# A minibinder against a bacterial histidine phosphatase family protein

The starting design was a 64-residue minibinder that laid four strands against the helices and loops of its target, a bacterial histidine phosphatase family protein. All structures and binding effects described here came from computation, and none was measured.

Target sequence: MRLKNRIYVMRHGQSINNVLGIESCRLETQTPYALTEVGREQVIQSAASAPKFDVIYSSPYRRAIETAQIMGDSQGIEVSIEFLLHEFRLPPELDQQPYEVTKAIIHNPENDLNHTPIGDSETFDAMHSRLTNLLLEIDAKHENQSILLVSHGSPIETFIQIMENRNTGFGPFLDLPKNAHLIHLNSLNLIA

Starting binder sequence: MFKKVKMTEEELEEYIKELKEEYDVGDENFDVLKVNDKYFIVMQLGLNEDGFPEGYAINVSIID

The two are predicted to dock like this:
């Protein structure tokens, strides 16, 4: 994928659900899970070394908005909300459950969450498609701008796969990006 | 959908009331987040065909 703009992605800073070790994967239940003090400091550190942005988009999740607002305040940029940056949607039964429970379900060989939803969950294919379309839409709206997208672990791994021309789904050993870690997506398009 | 607006805090209370009436959104799908000197209003307006949340978000800057 060739981008006309400089597109960066960032995972939100450490949040309360990260410390509790639970999933937060539905909009209707996510607002208690704010950034921790550690999470705020992570974002402040990233802001201090960040490139200059022209535009900042955020997931509608509180922890992403708080992260984006710190980044925006550091550079005098207003935050725009982009709903398609939301976390991978899991069904209510897995929301607010320990990570071990959701990891076991995702990696259970009897499940195929890459192609078949569990309840009203997304699939990986659906997330890959929505984020591919989102990148193309954002890149079309702007010209020669530096753009920050603040999102979540699973979407950022998916952006990486998109830039590497892959669609390999949830792997057994996915390395989630660190909280508040800034990734320059254009730099990943070296093989395509 | 996204919008940026400026208003007083008194105007914000009436604005929230108007949004709830206009979009007929229940309280569980209407969030007001205060982040520093800004408010973010996030309305979940349902799911699209692929099961993704659709919504409307408003960034409110407070003026005196």
């Amino acid at each position: 994928m060739r981008l006309k703009n400089r597109i960066y992605v960032m995972r939100h800073g450490q949040s309360i659900n990260n410390v509790l070790g639970i999933e937060s994967c539905r909009l209707e239940t996510q607002t208690p899970y704010a950034l921790t003090e550690v999470g705020r400091e992570q974002v402040i550190q990233s802001a201090a070394s960040a490139p200059k942005f022209d535009v900042i988009y955020s997931s509608p999740y509180r922890r992403a908005i708080e992260t984006a607002q710190i980044m925006g305040d550091s550079q005098g940029i207003e935050v725009s909300i982009e709903f398609l940056l939301h976390e991978f949607r899991l069904p209510p039964e897995l929301d607010q459950q320990p990570y071990e429970v959701t990891k076991a379900i995702i990696h259970n060989p009897e499940n195929d969450l890459n192609h078949t939803p569990i309840g009203d969950s997304e699939t990986f294919d659906a997330m890959h498609s929505r984020l591919t379309n989102l990148l193309l839409e954002i890149d079309a709206k702007h010209e020669n701008q530096s753009i920050l997208l603040v999102s979540h672990g699973s979407p950022i791994e998916t952006f990486i796969q998109i830039m590497e021309n892959r669609n390999t789904g949830f792997g057994p050993f996915l390395d989630l990006p660190k909280n508040a870690h800034l990734i320059h997506l254009n730099s990943l398009n070296l093989i395509a | 959908m996204f919008k940026k607006v400026k208003m007083t805090e008194e105007e914000l209370e009436e604005y929230i009331k108007e949004l709830k009436e206009e979009y007929d959104v229940g309280d569980e799908n209407f969030d007001v987040l205060k982040v520093n000197d800004k408010y973010f209003i996030v309305m979940q307006l349902g799911l699209n065909e692929d099961g993704f949340p659709e919504g409307y978000a408003i960034n409110v800057s407070i003026i005196d």

On the binder's first strand, F2 and K4 met the target loop running from E78 to I81. On the second, D31, L33 and V35 lay along target T31, R62, E66 and Q69, and the adjoining loop residue N36 hydrogen-bonded to target D73. The third strand set F40 against target I65, Q69, V79 and I81, and V42 against target F83. The fourth carried F52 and P53 toward target L84 and H86.

Each trial made one or more swaps in the binder and was compared with the parent, the best design up to that point.

## The strands facing target I81 and F83

Trial 1 introduced F2M on the first strand, and predicted affinity decreased relative to the parent. The phenylalanine had packed against target V79, S80 and I81, whereas methionine kept S80 and I81 but lost V79. A narrow, flexible side chain probably covered this loop less well than a broad ring.

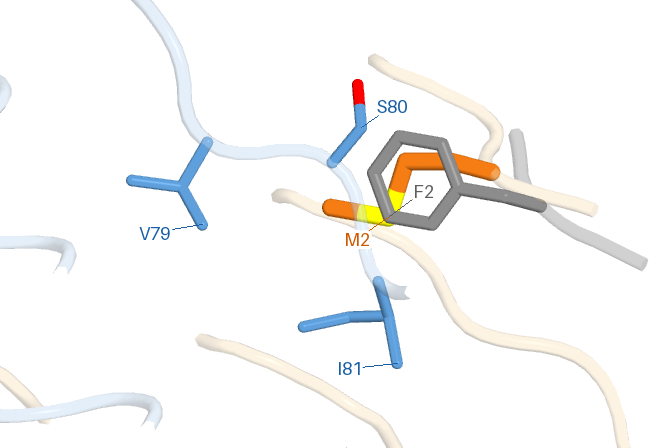
Binder swap F2M beside target V79, S80 and I81, with the old side chain in gray, the new one in orange and target residues in blue. Here and below, any dashes link polar atoms that lie close in one sampled model; only those that persist from model to model count as bonds in the text.

In trial 2, G55P on the fourth strand made the design a far poorer predicted binder. The glycine had only grazed target F83, and the proline variant could not be placed on the target with confidence. Proline restricts the backbone and lacks the amide hydrogen used in strand pairing, so it may have distorted the sheet.

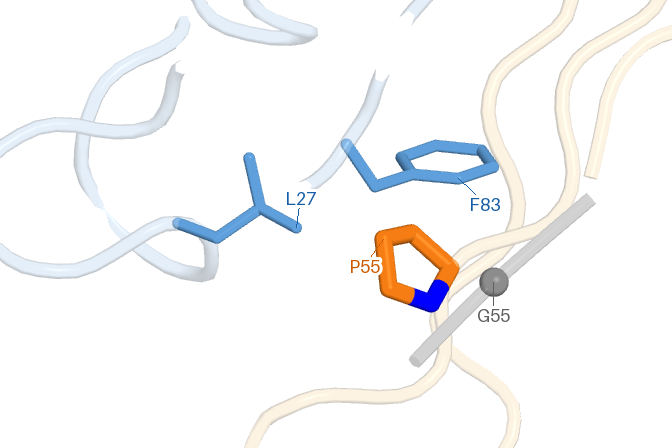
Binder swap G55P with target L27 and F83.

In trial 3, M43Q on the third strand compromised the computed affinity. Both side chains made only marginal contact with target F83, so the contacts did not explain the loss. The methionine may have mattered more to the binder's own packing.

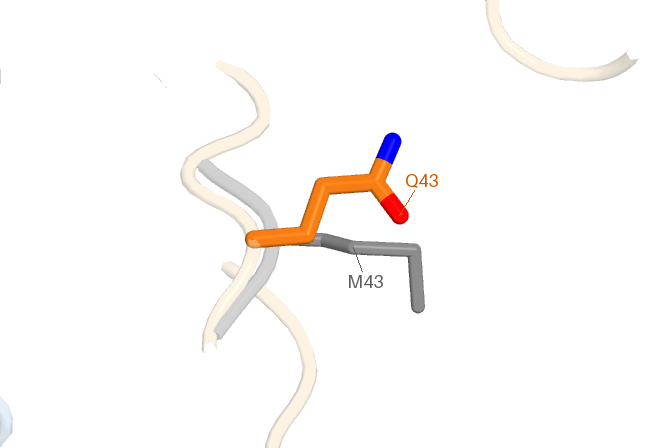
Binder swap M43Q, with no target residue near enough to be drawn.

## Around target T31, I81 and L27

After D31Y on the second strand, in trial 4, the binder showed a predicted gain over the parent. Aspartate had simply rested on target T31. Tyrosine kept that contact and added hydrogen bonds to target Q30 and the backbone of target P60. Elsewhere, binder L33 picked up target I65, and binder E28 came against the target's own E28. A long ring with a polar tip seemed suited to packing on one residue while bonding to others beyond it. D31Y was carried forward.

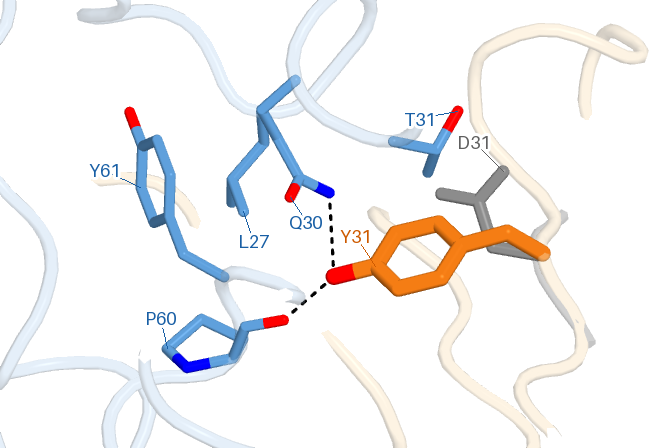
Binder swap D31Y among target L27, Q30, T31, P60 and Y61.

Trial 5 introduced A57N on the fourth strand, and predicted affinity fell sharply. Alanine had packed against target I81, but the variant gave no reliable model of the complex. With no new contacts to inspect, all that could be concluded was that this parent accommodated the swap poorly.

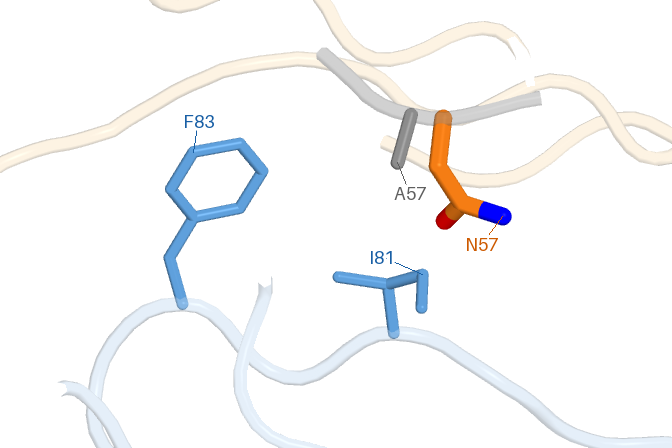
Binder swap A57N next to target I81 and F83.

In trial 6, F2M, Y31Q and V42M together made a poorer predicted binder than the parent. Binder M2 touched target S80 and I81, as F2 did in this parent. Binder Q31 gave up the tyrosine's contacts for a hydrogen bond to the backbone of target L27, and M42 packed on target P60 and I65 instead of F83. Binder N36 also lost its bond to target D73, and F40 slipped off target Q69 and V79. These distant losses suggested that the sheet had shifted, though no single swap could be blamed.

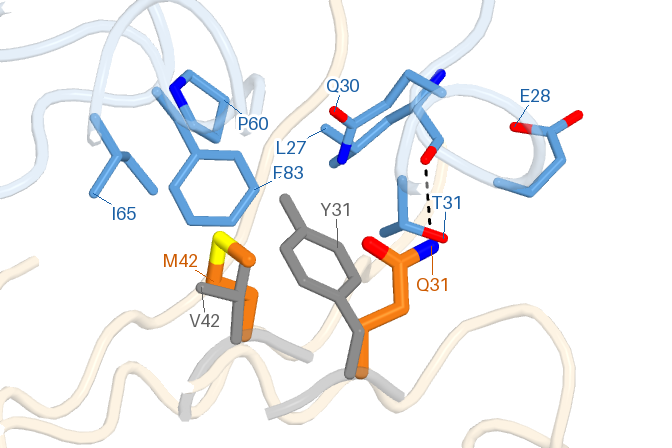
Binder swaps Y31Q and V42M with target L27, E28, Q30, T31, P60, I65 and F83.

In trial 7, Q44I on the third strand improved the computed affinity. Glutamine and isoleucine both packed against target L27, so the partner stayed the same while the chemistry changed. Isoleucine probably offered the leucine a better nonpolar surface, and its branched side chain also tends to favor strands. The swap joined the parent.

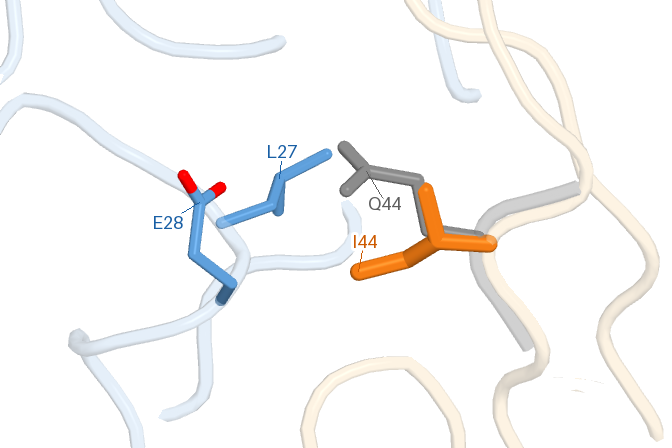
Binder swap Q44I beside target L27 and E28.

## The surface around target L84 and H86

After F52N and A57N, made together in trial 8, the binder showed a gain in predicted affinity. Binder F52 had packed on target L84, A126 and R130, while N52 kept L84 and hydrogen-bonded to target H86. Binder N57 preserved the alanine's packing on target I81 and added a hydrogen bond to that residue's backbone.

The surroundings adjusted too. Binder I44 reached target F83, N59 bonded to target E78, and F2 exchanged target I81 for E78. Binder K4 lost its salt bridge to target E78, and K38 lost contact with target Q69.

Both swaps were kept. A57N had been strongly unfavorable alone, so its effect evidently depended on context, which now included both Q44I and F52N. The gain could not be assigned to either asparagine separately.

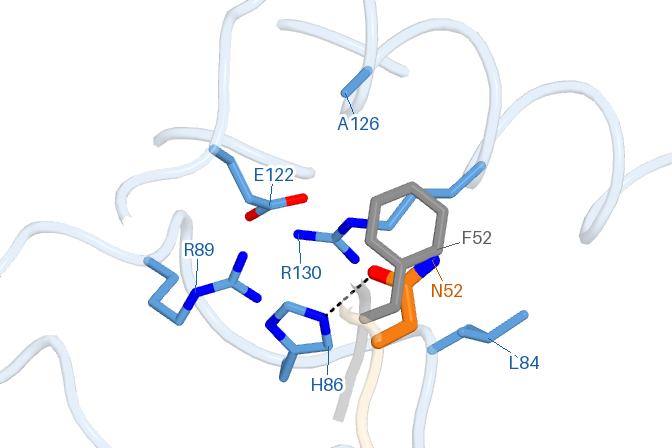
Binder swap F52N with target L84, H86, R89, E122, A126 and R130.

## The target helix from R62 to Q69 and its surroundings

Trial 9 combined E28G, L33I and Y56D, and predicted affinity increased relative to the parent. In a binder loop, glycine replaced a glutamate that had lain against target E28, leaving only slight contact with target L27 and E28. Binder I33 packed on target R62 and I65 just as leucine had, and position 56 stayed at the margin of target F83.

Elsewhere, binder K4 regained its salt bridge to target E78, K38 returned to target Q69, and F40 gained target I81. Binder F2 left target E78 and S80, and N52 lost its bond to target H86. Removing negative charge beside a target glutamate may have helped, but no trial isolated that effect. All three swaps were carried forward.

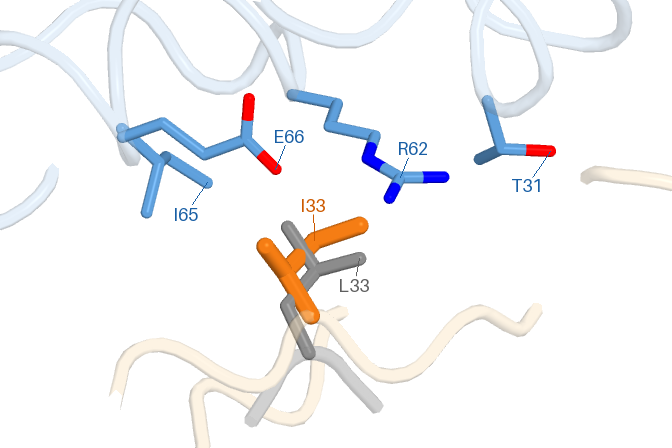
Binder swap L33I against target T31, R62, I65 and E66.

In trial 10, I33W made the design a much poorer predicted binder. Isoleucine had fitted against target R62 and I65, whereas the tryptophan variant found no dependable placement. Since both leucine and isoleucine had been accommodated, the bulky indole was probably too large for the space against this helix.

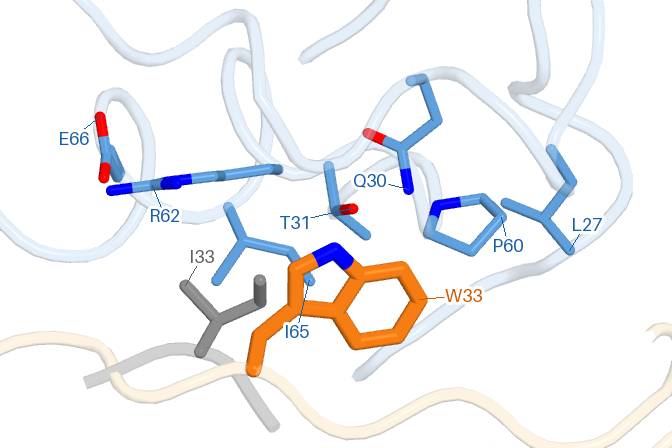
Binder swap I33W among target L27, Q30, T31, P60, R62, I65 and E66.

In trial 11, V35A, N36D and N52R together severely compromised the computed affinity. In the parent, V35 had packed on target E66 and Q69, N36 had bonded to target D73, and N52 had touched target L84 and R130. The variant's position on the target was uncertain. Each swap carried a plausible cost: alanine offered less packing surface, aspartate would face the like-charged D73, and arginine would approach the like-charged R130. Their shares could not be separated.

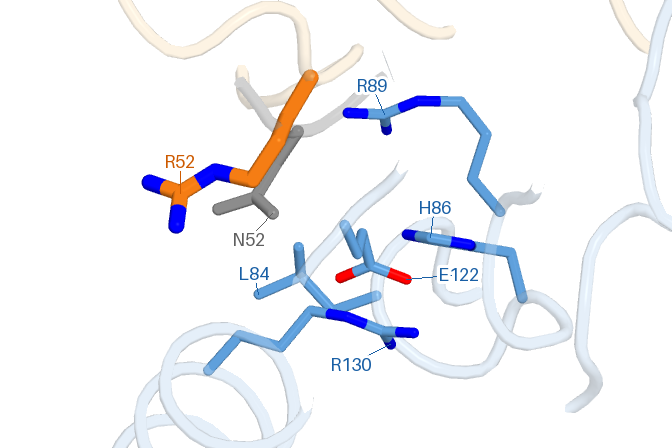
Binder swap N52R, laid onto the earlier design's pose, with target L84, H86, R89, E122 and R130.

## Binder loop position 28 and the fourth strand

After G28I, in trial 12, the binder showed a large predicted loss. Glycine had brushed target L27 and E28, but isoleucine made no consistent target contact, and binder N52 lost target R130. These changes hardly explained so large a drop. Glutamate had been tolerated here earlier, so the loop may have objected to branching close to its backbone more than to size.

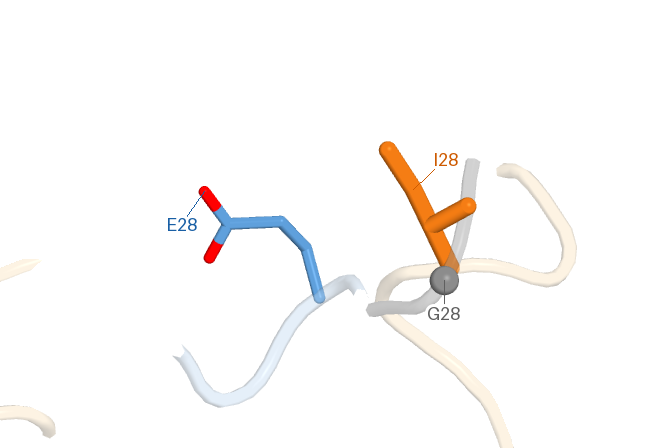
Binder swap G28I near target E28.

Trial 13 paired I33W with G55V, and predicted affinity decreased steeply. The parent's I33 had packed on target R62 and I65 and its G55 had skimmed target F83, but the variant yielded no trustworthy complex. Because I33W alone had already done this, the trial showed only that valine at 55 did not rescue it.

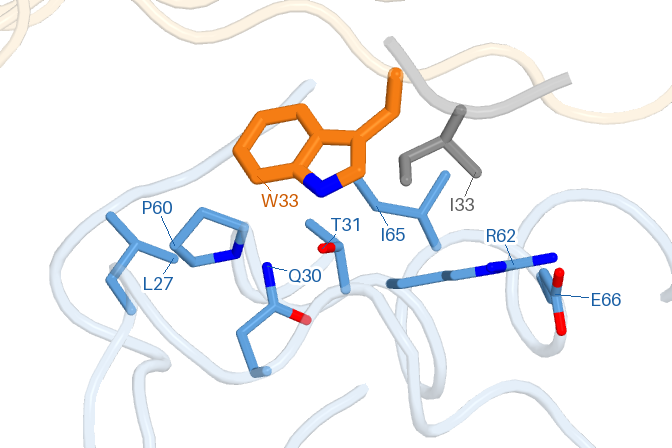
Binder swap I33W with target L27, Q30, T31, P60, R62, I65 and E66.

In trial 14, G28Y, F40R and P53E made a far poorer predicted binder. Binder G28 had been peripheral, but F40 had covered target I65, Q69, V79 and I81, and P53 had rested on target L27 and H86. The variant could not be positioned reliably. Putting charges at these largely nonpolar contacts was a likely cost, although the loop swap may also have contributed.

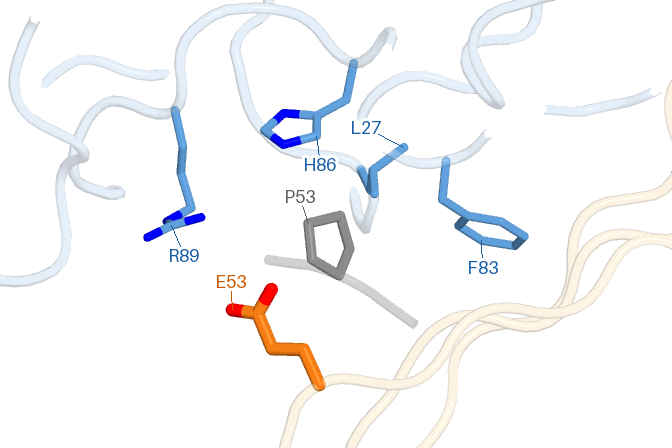
Binder swap P53E, laid onto the earlier design's pose, with target L27, F83, H86 and R89.

In trial 15, P53D greatly compromised the computed affinity. Aspartate kept the proline's contacts with target L27 and H86 and added a salt bridge to target R89. Binder Y31 also gained a hydrogen bond to target Q30, L47 reached target R89, and I44 moved from target F83 to L27. The added contacts thus did not explain the outcome. Proline may have held the local backbone in a useful shape, or the salt bridge may not have repaid the cost of stripping water from a charge beside a leucine.

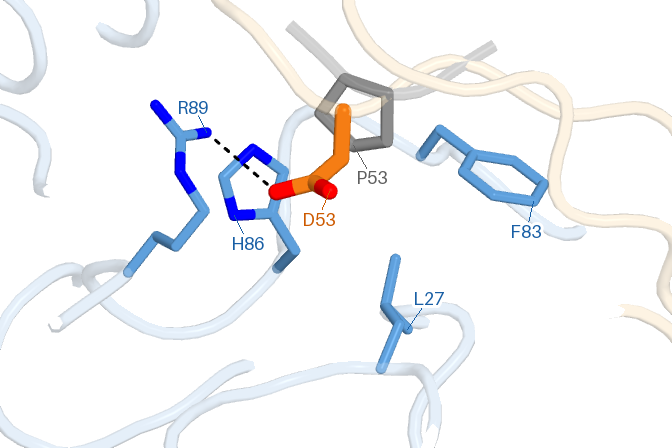
Binder swap P53D with target L27, F83, H86 and R89.

## The whole interface

The best design overall came from trial 9 and carried E28G, D31Y, L33I, Q44I, F52N, Y56D and A57N. It was predicted to bind far better than the starting design, and its interface was modelled with confidence.

Final binder sequence: MFKKVKMTEEELEEYIKELKEEYDVGDGNFYVIKVNDKYFIVMILGLNEDGNPEGDNINVSIID

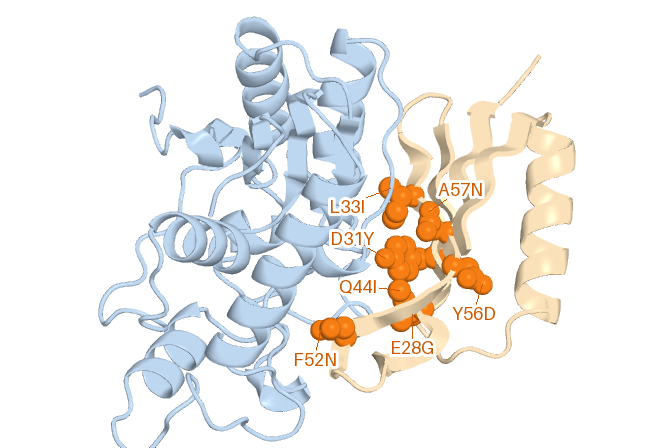
The whole final complex, with the target in pale blue, the binder in pale orange and the side chains that differ from the start as orange spheres.

The predictions favored a nonpolar center on the binder's sheet: aromatic F40 over target I65, V79 and I81, medium aliphatic side chains at 33 and 35 against the helix, V42 and I44 on target F83, and P53 on target L27 and H86. Around it they favored Y31, reaching across target T31 to the P60 backbone. The best design also retained K4 paired with target E78, N36 bonded to target D73, and N59 bonded to the target V79 backbone. Asparagines at 52 and 57 were favored as a pair, with no support for N57 alone.

The predictions argued against tryptophan at 33, isoleucine at 28, proline at 55 and aspartate at 53, and less strongly against methionine at 2 and glutamine at 43. Charge at 40 and like charges facing target D73 or R130 remained suspect, having been tested only in combinations. Overall, the predictions favored side chains that fitted the available space and suited the binder's backbone, even over one that added a salt bridge.